Q: The target is the YopX protein domain-containing protein from Bacillus: MIKFNYFDEESNRMVSWSELCSNENFEIRAFEDGLFLFDMSRRDECGYEYEMKGTFYLFSGKKDMHNREIYDGHLMHVKGHSVPFIVTLQEGSFMLEAKDNTLSMALSPYQSDEIEIAGDIYQLV

The starting nanobody, numbered sequentially along its chain, is: QVQLVESGGGSVQAGGSLRLSCAASGTTDDIFAMGWFRQAPGKEREGVAALLLLNDKPYYADSVKGRFTVSLDNAKNTVYLQMNSLKPEDTALYYCAARLWSSSGSSGQEGYKYWGQGTQVTVSA

Modelled complex:
């Protein structure tokens, strides 16, 4: 299933897929250079439709041991490893990447009881 | 355990450029992100730019996008902030900060546990 969350830089919060779908003021528009989120209840300084400032993070298709959906940008604890990993999307595949560049693993082989969401990278600034 | 030393601040006329440096020492292999923050007199400290060290992915505050560039020199454990098209509004004390892998679960500025002393940037009209 293709779905994503949106990190809104102005409010510093994650807008879930559920809220993206249910809020009548949100419109997702596709352009040649990607997807953009608009808030139809607002206008920019020039009177145009308001383009929100943020980033989409894709659902991996997998859940952790607490039945939480794993997204691009999540930090994961992985059974058998003492260091956390970042979930990244690389060339169409979700990967678990540790701070050591030589330790990079595919997400797909792990069972839910082997992985746990420990945080995220969304609010860096 | 991590020490951060900023340099490169100074005075410049509007439209000019400056390059800030942040040299990291100590247990630098535990650093997961480096951020630049700034504080003008009488204002709250705000995020400017950040770099995720795993993949060199940059993040920028909206007010500096297109003008500032953050980059990494791995050989020197040094993060740079190239500031172009400077405006009087960019006048502030600029801080370098580090976010560690061991700080998992934290979000935003609160995740940055190590801070430099700051370097002054002054942009005259």
């Amino acid at each position: 299933m293709i779905k994503f969350n949106y990190f809104d830089e102005e409010s510093n919060r994650m807008v879930s897929w559920s809220e993206l779908c249910s809020n009548e003021n949100f419109e997702i528009r596709a352009f040649e250079d990607g997807l953009f989120l608009f808030d139809m209840s607002r206008r920019d300084e020039c009177g145009y439709e308001y383009e929100m400032k943020g980033t989409f993070y894709l659902f991996s298709g997998k859940k952790d041991m607490h039945n939480r959906e794993i997204y691009d940008g999540h930090l994961m604890h992985v059974k058998g490893h003492s260091v956390p990993f970042i979930v990244t999307l690389q060339e169409g595949s979700f990967m678990l990447e540790a701070k050591d560049n030589t330790l990079s693993m595919a997400l797909s082989p792990y069972q839910s009881d082997e992985i746990e969401i420990a945080g995220d990278i969304y609010q860096l600034v | 355990q991590v020490q951060l030393v900023e340099s490169g601040g100074g005075s410049v006329q509007a439209g000019g450029s400056l390059r800030l440096s942040c040299a990291a020492s100590g247990t630098t292999d535990d650093i997961f992100a480096m951020g630049w923050f700034r504080q003008a007199p009488g204002k709250e400290r705000e995020g400017v730019a950040a770099l995720l060290l795993l993949n060199d992915k940059p993040y920028y505050a909206d007010s500096v996008k297109g003008r500032f560039t953050v980059s990494l020199d791995n050989a020197k454990n040094t993060v740079y902030l190239q500031m172009n098209s400077l405006k009087p509004e960019d006048t502030a004390l600029y801080y370098c900060a580090a976010r560690l892998w061991s700080s998992s679960g934290s979000s935003g500025q609160e995740g940055y546990k190590y801070w430099g002393q700051g370097t002054q940037v002054t942009v005259s009209a």

A: All structures and outcomes here are computed, and none is measured by experiment.

Q: What is the predicted consequence of L54F+S103T+G108P in the binder? In CDR2, L54 packs against target I86, E97 and K99. In CDR3, S103 has no steady contact, and G108 forms a backbone hydrogen bond with target Q123.

A: Probably no change in predicted engagement, so the start remains the working design. F54 adds target T88, T103 stays uninvolved, and P108 trades the hydrogen bond for packing on target Q123 and V125. Binder D30 loses its salt bridge to target K99, so gains and losses may cancel.

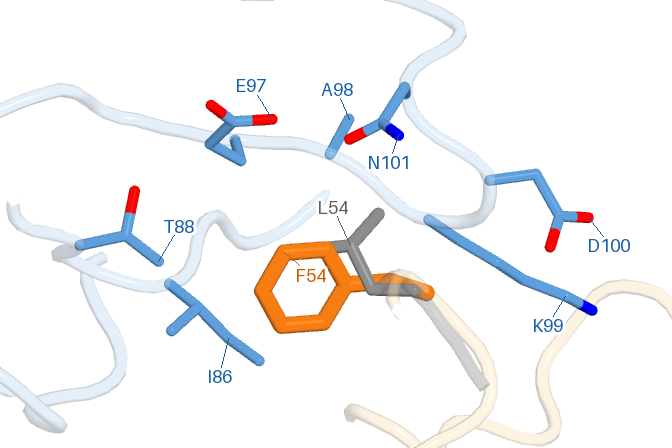
L54F near target I86, T88, E97 and K99, with the old side chain gray, the new one orange and target residues blue. Only one of the repeated predictions is pictured each time, with dashes for its possible hydrogen bonds; the description keeps to bonds found in a majority of the models.

Q: Should D29S keep, gain or lose binding? This CDR1 aspartate only grazes target K99.

A: It is expected to keep it, and is not carried forward. S29 brushes target K99 and D100, while binder R99 gains a hydrogen bond to the target's D120 backbone. The charge at 29 seems dispensable.

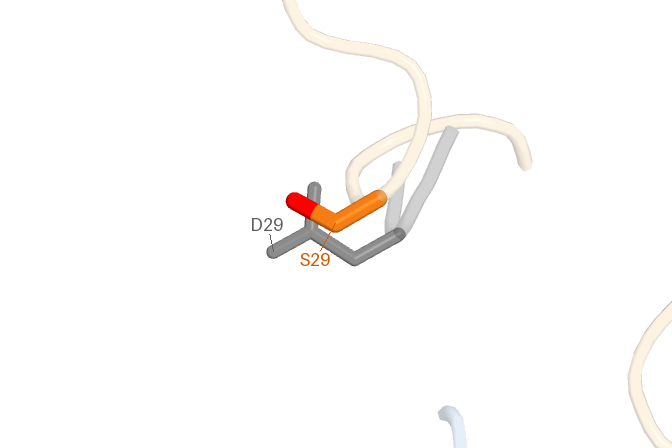
D29S, with no target residue close enough to draw.

Q: Is binding lost with F32V+W101I+S107N? F32 in CDR1 rests on target I86 and I121. In CDR3, W101 lies against target P84, F85, A98 and K99, and S107 grazes target D120 and Q123.

A: No, it is predicted to be preserved, and the working design stands. V32 makes little contact, I101 settles on target H77, P84 and A118, and N107 makes a backbone hydrogen bond to target Q123. Binder R99 gains packing on target L124, while the D30 salt bridge goes. New contacts apparently offset those lost.

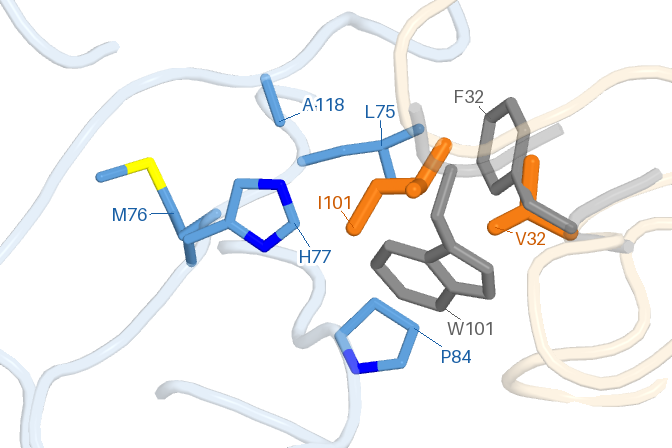
W101I+F32V near target L75, H77, P84 and A118, with the old binder laid onto the new pose.

Q: Is F32V+L54F+W101F favourable? Binder F32 and L54 both touch target I86, while W101 covers target P84, F85, A98 and K99.

A: Yes, it is predicted to be favourable and becomes the working design. V32 only skims target L75, but F54 spreads across target L75, P84, F85, I86, E97, A98 and K99. F101 sits on target L75, M76, H77, P84 and A118. Binder T28, I31 and L53 gain contacts with target K99 as the D30 salt bridge disappears. Smaller residues at 32 and 101 may make room for F54 on this largely hydrophobic patch, though no substitution is isolated.

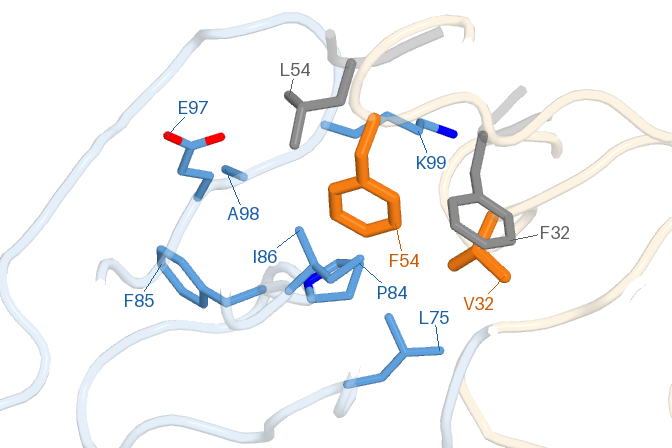
L54F+F32V near target L75, P84, F85, I86 and K99.

Q: Could Y59W+R99N+Y112T boost binding? Y59 in CDR2 and R99 and Y112 in CDR3 all pack on target L124. R99 also hydrogen-bonds to the target backbone at D120 and Q123, and Y112 at L124.

A: No, it is predicted to reduce binding sharply, and the mutant is dropped. No reliable pose emerges. Reshaping three neighbours of target L124 at once may dismantle its hydrophobic cradle.

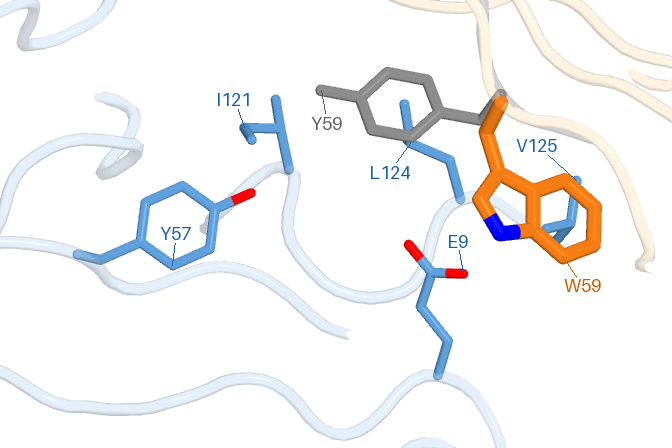
Y59W near target I121, L124 and V125, laid onto the earlier pose.

Q: What do you predict for L52W+F54V+F101Y? L52 in CDR2 contacts target I121 and L124, and the binder's two phenylalanines cover the patch around target L75 and P84.

A: Far weaker engagement is predicted, so it is discarded. The model cannot place it with confidence. Valine may underfill the space F54 occupies, while tryptophan and the tyrosine hydroxyl may crowd their sites.

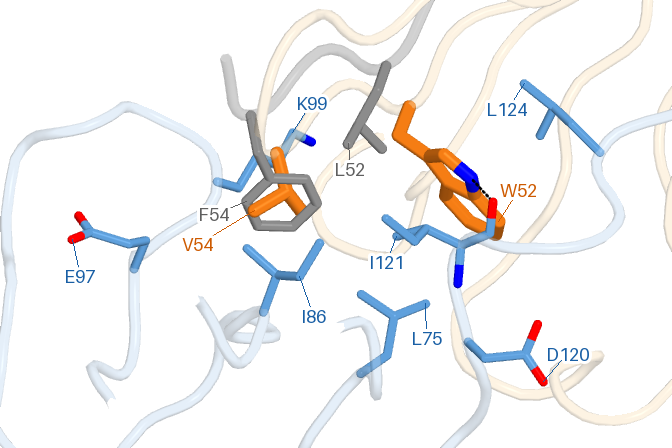
F54V+L52W near target L75, I86, I121 and L124.

Q: Is A33S expected to keep, gain or lose binding? A33 in CDR1 lightly touches target L124.

A: It is expected to keep it, leaving the working design unchanged. The similarly small serine stays marginal. Binder F37 and Q109 pick up contacts with target V125, without evident benefit.

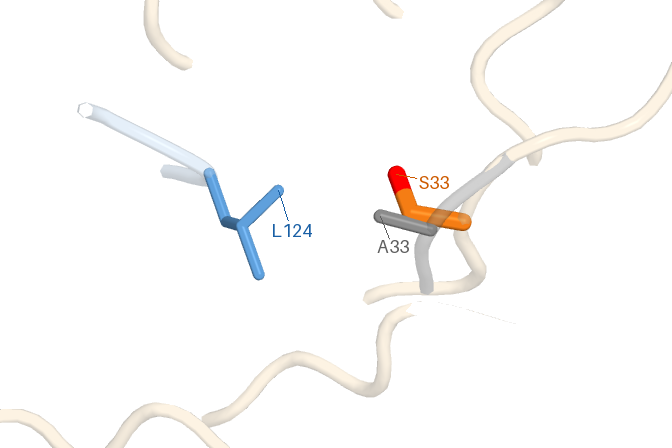
A33S beside target L124.

Q: Is binding lost with D29Y+A50W+S107Q? Binder D29 now has a backbone hydrogen bond to target K99, A50 in CDR2 sits against target L124, and S107 skims target Q123.

A: Yes, predicted binding declines steeply, and the mutant is set aside. It has no dependable pose. Tryptophan may not fit where alanine meets target L124, although the other substitutions could contribute.

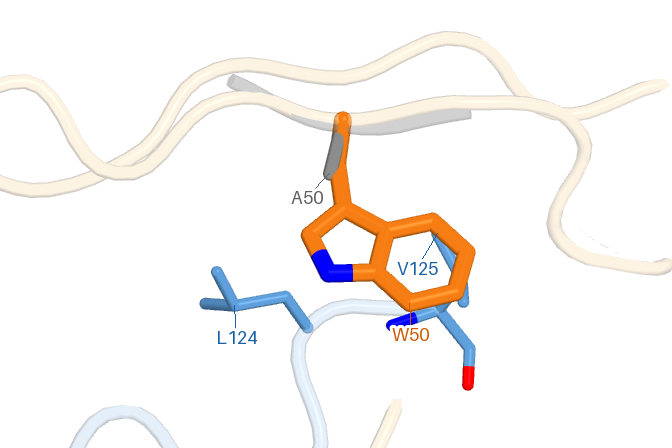
A50W near target L124 and V125, laid onto the earlier pose.

Q: Is S102T+S104D+Y112R a favourable change? Both CDR3 serines graze target A118, and S104 also G119. Binder Y112 packs and hydrogen-bonds at target L124.

A: No, it is predicted to be strongly unfavourable and is rejected. Its placement is uncertain. Losing the aromatic ring and adding charges near nonpolar surface are plausible causes.

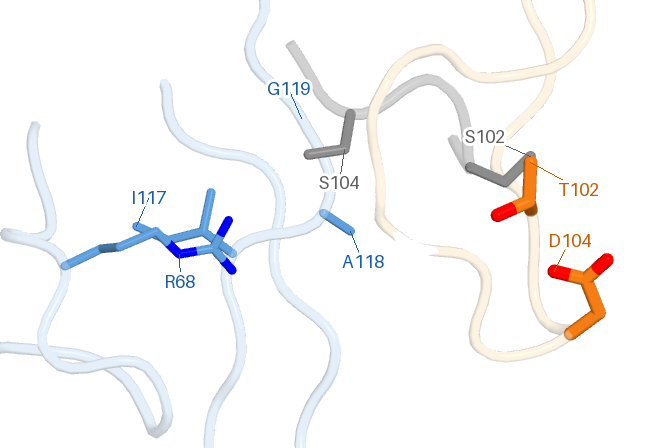
S104D+S102T near target R68, A118 and G119, laid onto the earlier pose.

Q: Could I31D+L52I+L53H strengthen binding? I31 in CDR1 makes a backbone hydrogen bond to target K99. In CDR2, L53 leans on that lysine, and L52 on target I121 and L124.

A: No, it is expected to weaken binding greatly and is not kept. No convincing complex forms in the model. Two polar replacements and a differently branched side chain may unsettle these loops.

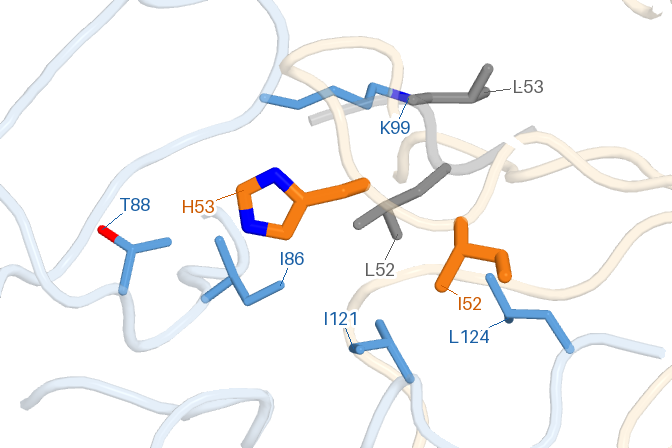
L52I+L53H near target K99, I121 and L124, laid onto the earlier pose.

Q: Predict the consequence of S104G. Binder S104 only brushes target A118 and G119.

A: Probably no change in modelled engagement, so serine stays. G104 still grazes target A118, and binder A33 gains packing on target L124. The serine side chain seems to contribute little.

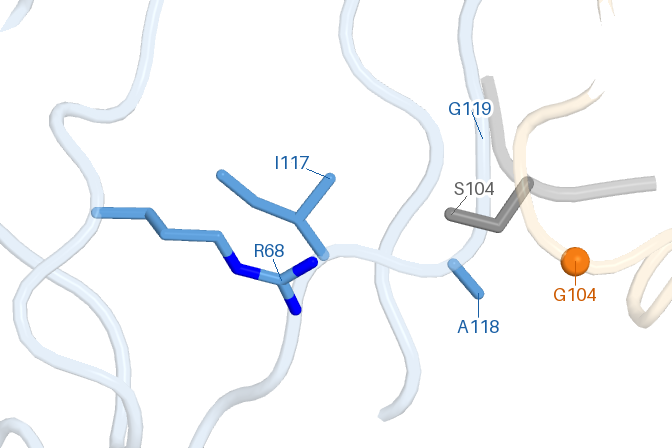
S104G near target A118 and G119.

Q: Should G108P alone keep, gain or lose binding? Binder G108 shares a backbone hydrogen bond with target Q123.

A: It is expected to gain binding, and this becomes the working design. P108 gives up that bond and packs on target V125, while binder S106 gains a backbone hydrogen bond to target N12. Proline may stiffen CDR3 and add nonpolar surface. The first mutant also carried it and stayed level, so its benefit seems to depend on context.

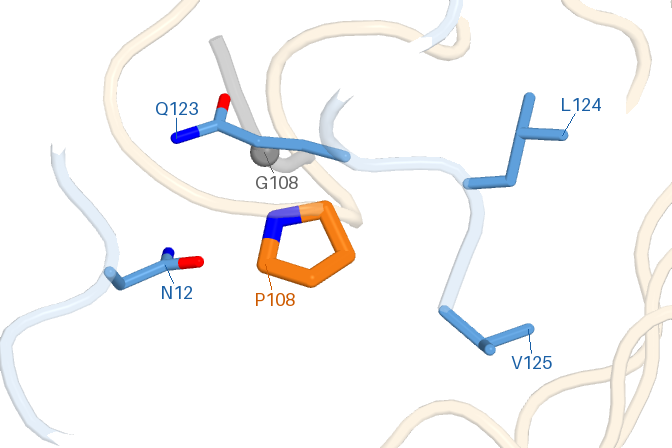
G108P near target N12, Q123, L124 and V125.

Q: Is binding lost with L52F+F54H+S107T? Binder L52 now skims target I86 and I121, F54 covers the hydrophobic patch, and S107 has a backbone hydrogen bond to target Q123.

A: Yes, predicted binding falls heavily, and the working design stands. The pose is unresolved. Polar histidine may suit the patch poorly, but both failing replacements of F54 come with a change at 52, so the cause is unclear.

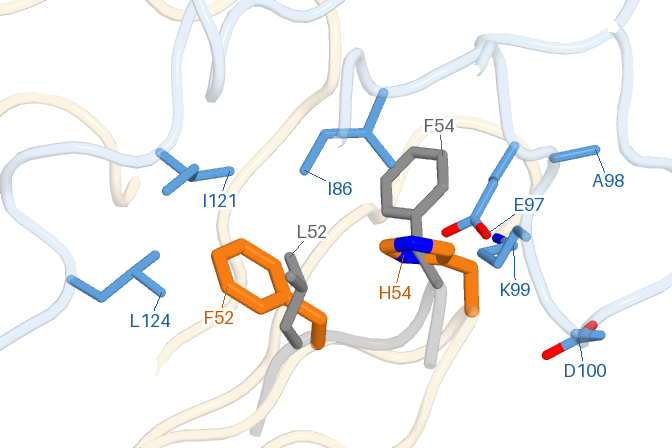
F54H+L52F near target I86, K99, I121 and L124, laid onto the earlier pose.

Q: Is D29Y+I31Q+R99M favourable? Binder D29 and I31 make backbone hydrogen bonds to target K99. Binder R99 packs on target L124 and bonds to the target backbone at D120 and Q123.

A: Yes, it is predicted to be favourable and is the new working design. Y29 only grazes target S82, P84 and K99, Q31 keeps the backbone bond, and M99 retains just the packing. Binder V32 gains packing on target P84, L52 on target L124, and Y59 bonds to the target's I121 backbone. Binder L53 and S106 lose hydrogen bonds. Uncharged methionine may suit the leucine's surroundings, but the credit cannot be divided.

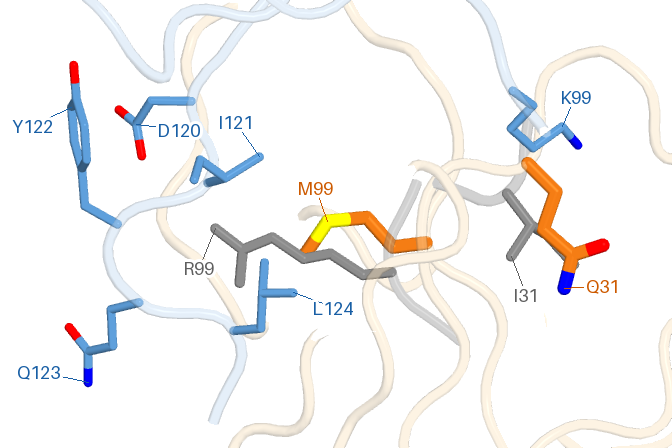
R99M+I31Q near target K99, D120, Q123 and L124.

Q: Could S102T boost binding? Binder S102 lightly touches target A118 and G119.

A: No, predicted binding stays level, and serine is retained. T102 merely grazes target A118, so its extra methyl apparently finds little to pack against.

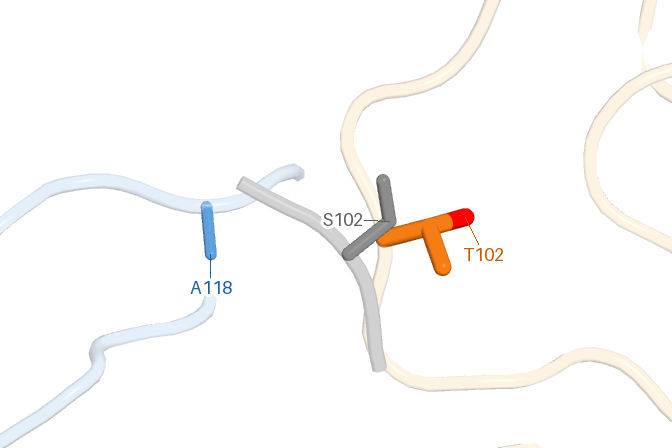
S102T beside target A118.

Q: What is predicted for Y29D+Q31I+S102T? Binder Y29 brushes target S82, P84 and K99, Q31 bonds to that lysine, and S102 skims target A118 and G119.

A: Weaker engagement is expected, so it is dropped. D29 and I31 both make backbone bonds to target K99, T102 stays peripheral, and binder D62 gains a salt bridge to target K53. However, the recently gained contacts of binder V32, L52 and Y59 vanish. Since S102T alone is neutral, Y29, Q31 or both probably help, perhaps by positioning the loops.

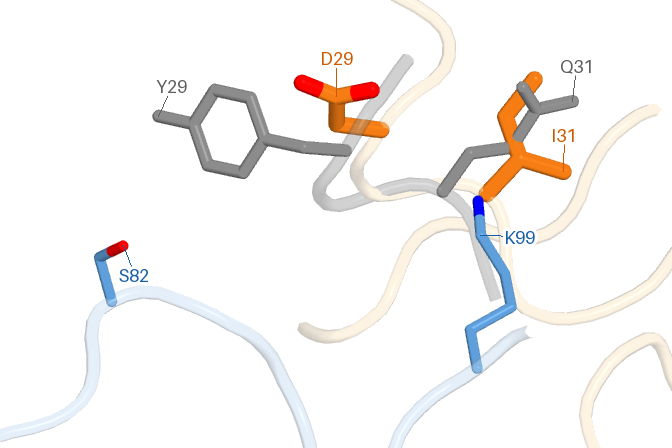
Y29D+Q31I near target S82 and K99.

Q: Will S102A+P108I+Y112L keep, gain or lose binding? Binder S102 grazes target A118 and G119, P108 rests on target Q123 and L124, and Y112 bonds to the target's L124 backbone.

A: It is expected to lose much of its binding and is discarded. No trustworthy pose appears. Isoleucine lacks proline's rigidity and leucine lacks tyrosine's hydroxyl, and either could matter.

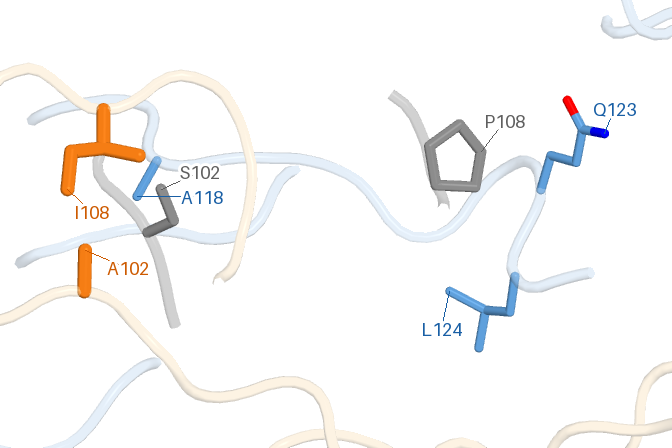
P108I+S102A near target A118, Q123 and L124, laid onto the earlier pose.

Q: Is binding lost with M99L+S104N+Y112R? Binder M99 packs on target L124, Y112 bonds to that residue's backbone, and S104 has no lasting contact.

A: Yes, predicted binding drops sharply, and the mutant is rejected. It cannot be placed reliably. Every mutant replacing Y112 fares this way, which implicates the tyrosine, although it is never changed alone.

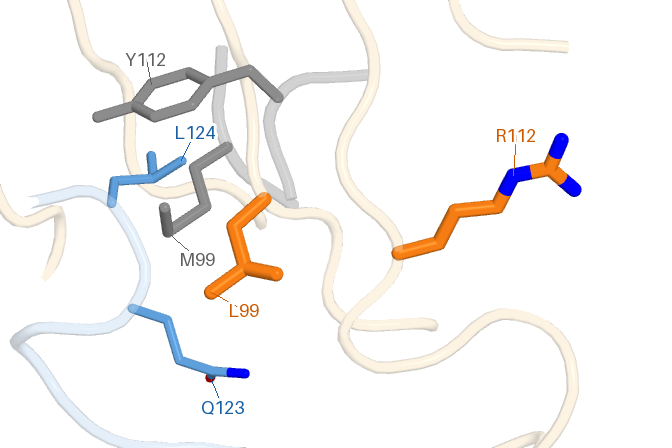
M99L+Y112R near target Q123 and L124.

Q: Which design is best overall?

A: The one carrying D29Y+I31Q+F32V+L54F+R99M+W101F+G108P. It is predicted to bind far better than the start, with a moderately confident interface: QVQLVESGGGSVQAGGSLRLSCAASGTTYDQVAMGWFRQAPGKEREGVAALLLFNDKPYYADSVKGRFTVSLDNAKNTVYLQMNSLKPEDTALYYCAAMLFSSSGSSPQEGYKYWGQGTQVTVSA

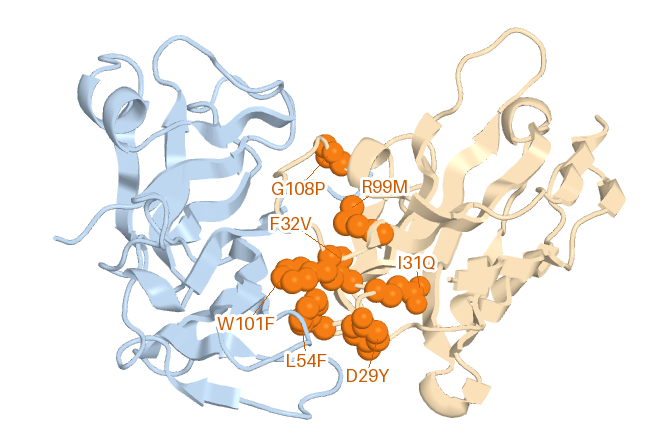
The final complex, with the target pale blue, the binder pale orange and side chains that differ from the start as orange spheres.

Q: What does this target want from a binder?

A: The predictions favour covering two largely hydrophobic areas. The patch around target L75, P84 and I86 suits phenylalanines at binder 54 and 101, with a small valine at 32. Target L124 suits a nonpolar cradle of binder A50, L52, Y59, M99 and P108, with Y59 and Y112 hydrogen-bonding to the nearby target backbone. At the edge, binder T28 and Q31 hold target K99 through backbone bonds, and Y29 with Q31 is preferred to the original pair.

Modest changes at binder 33, 102 and 104 make little predicted difference. The predictions argue against bulk at 50, replacing L52 or Y112, and a small or polar residue at 54, though each of these warnings rests on mutants with several substitutions.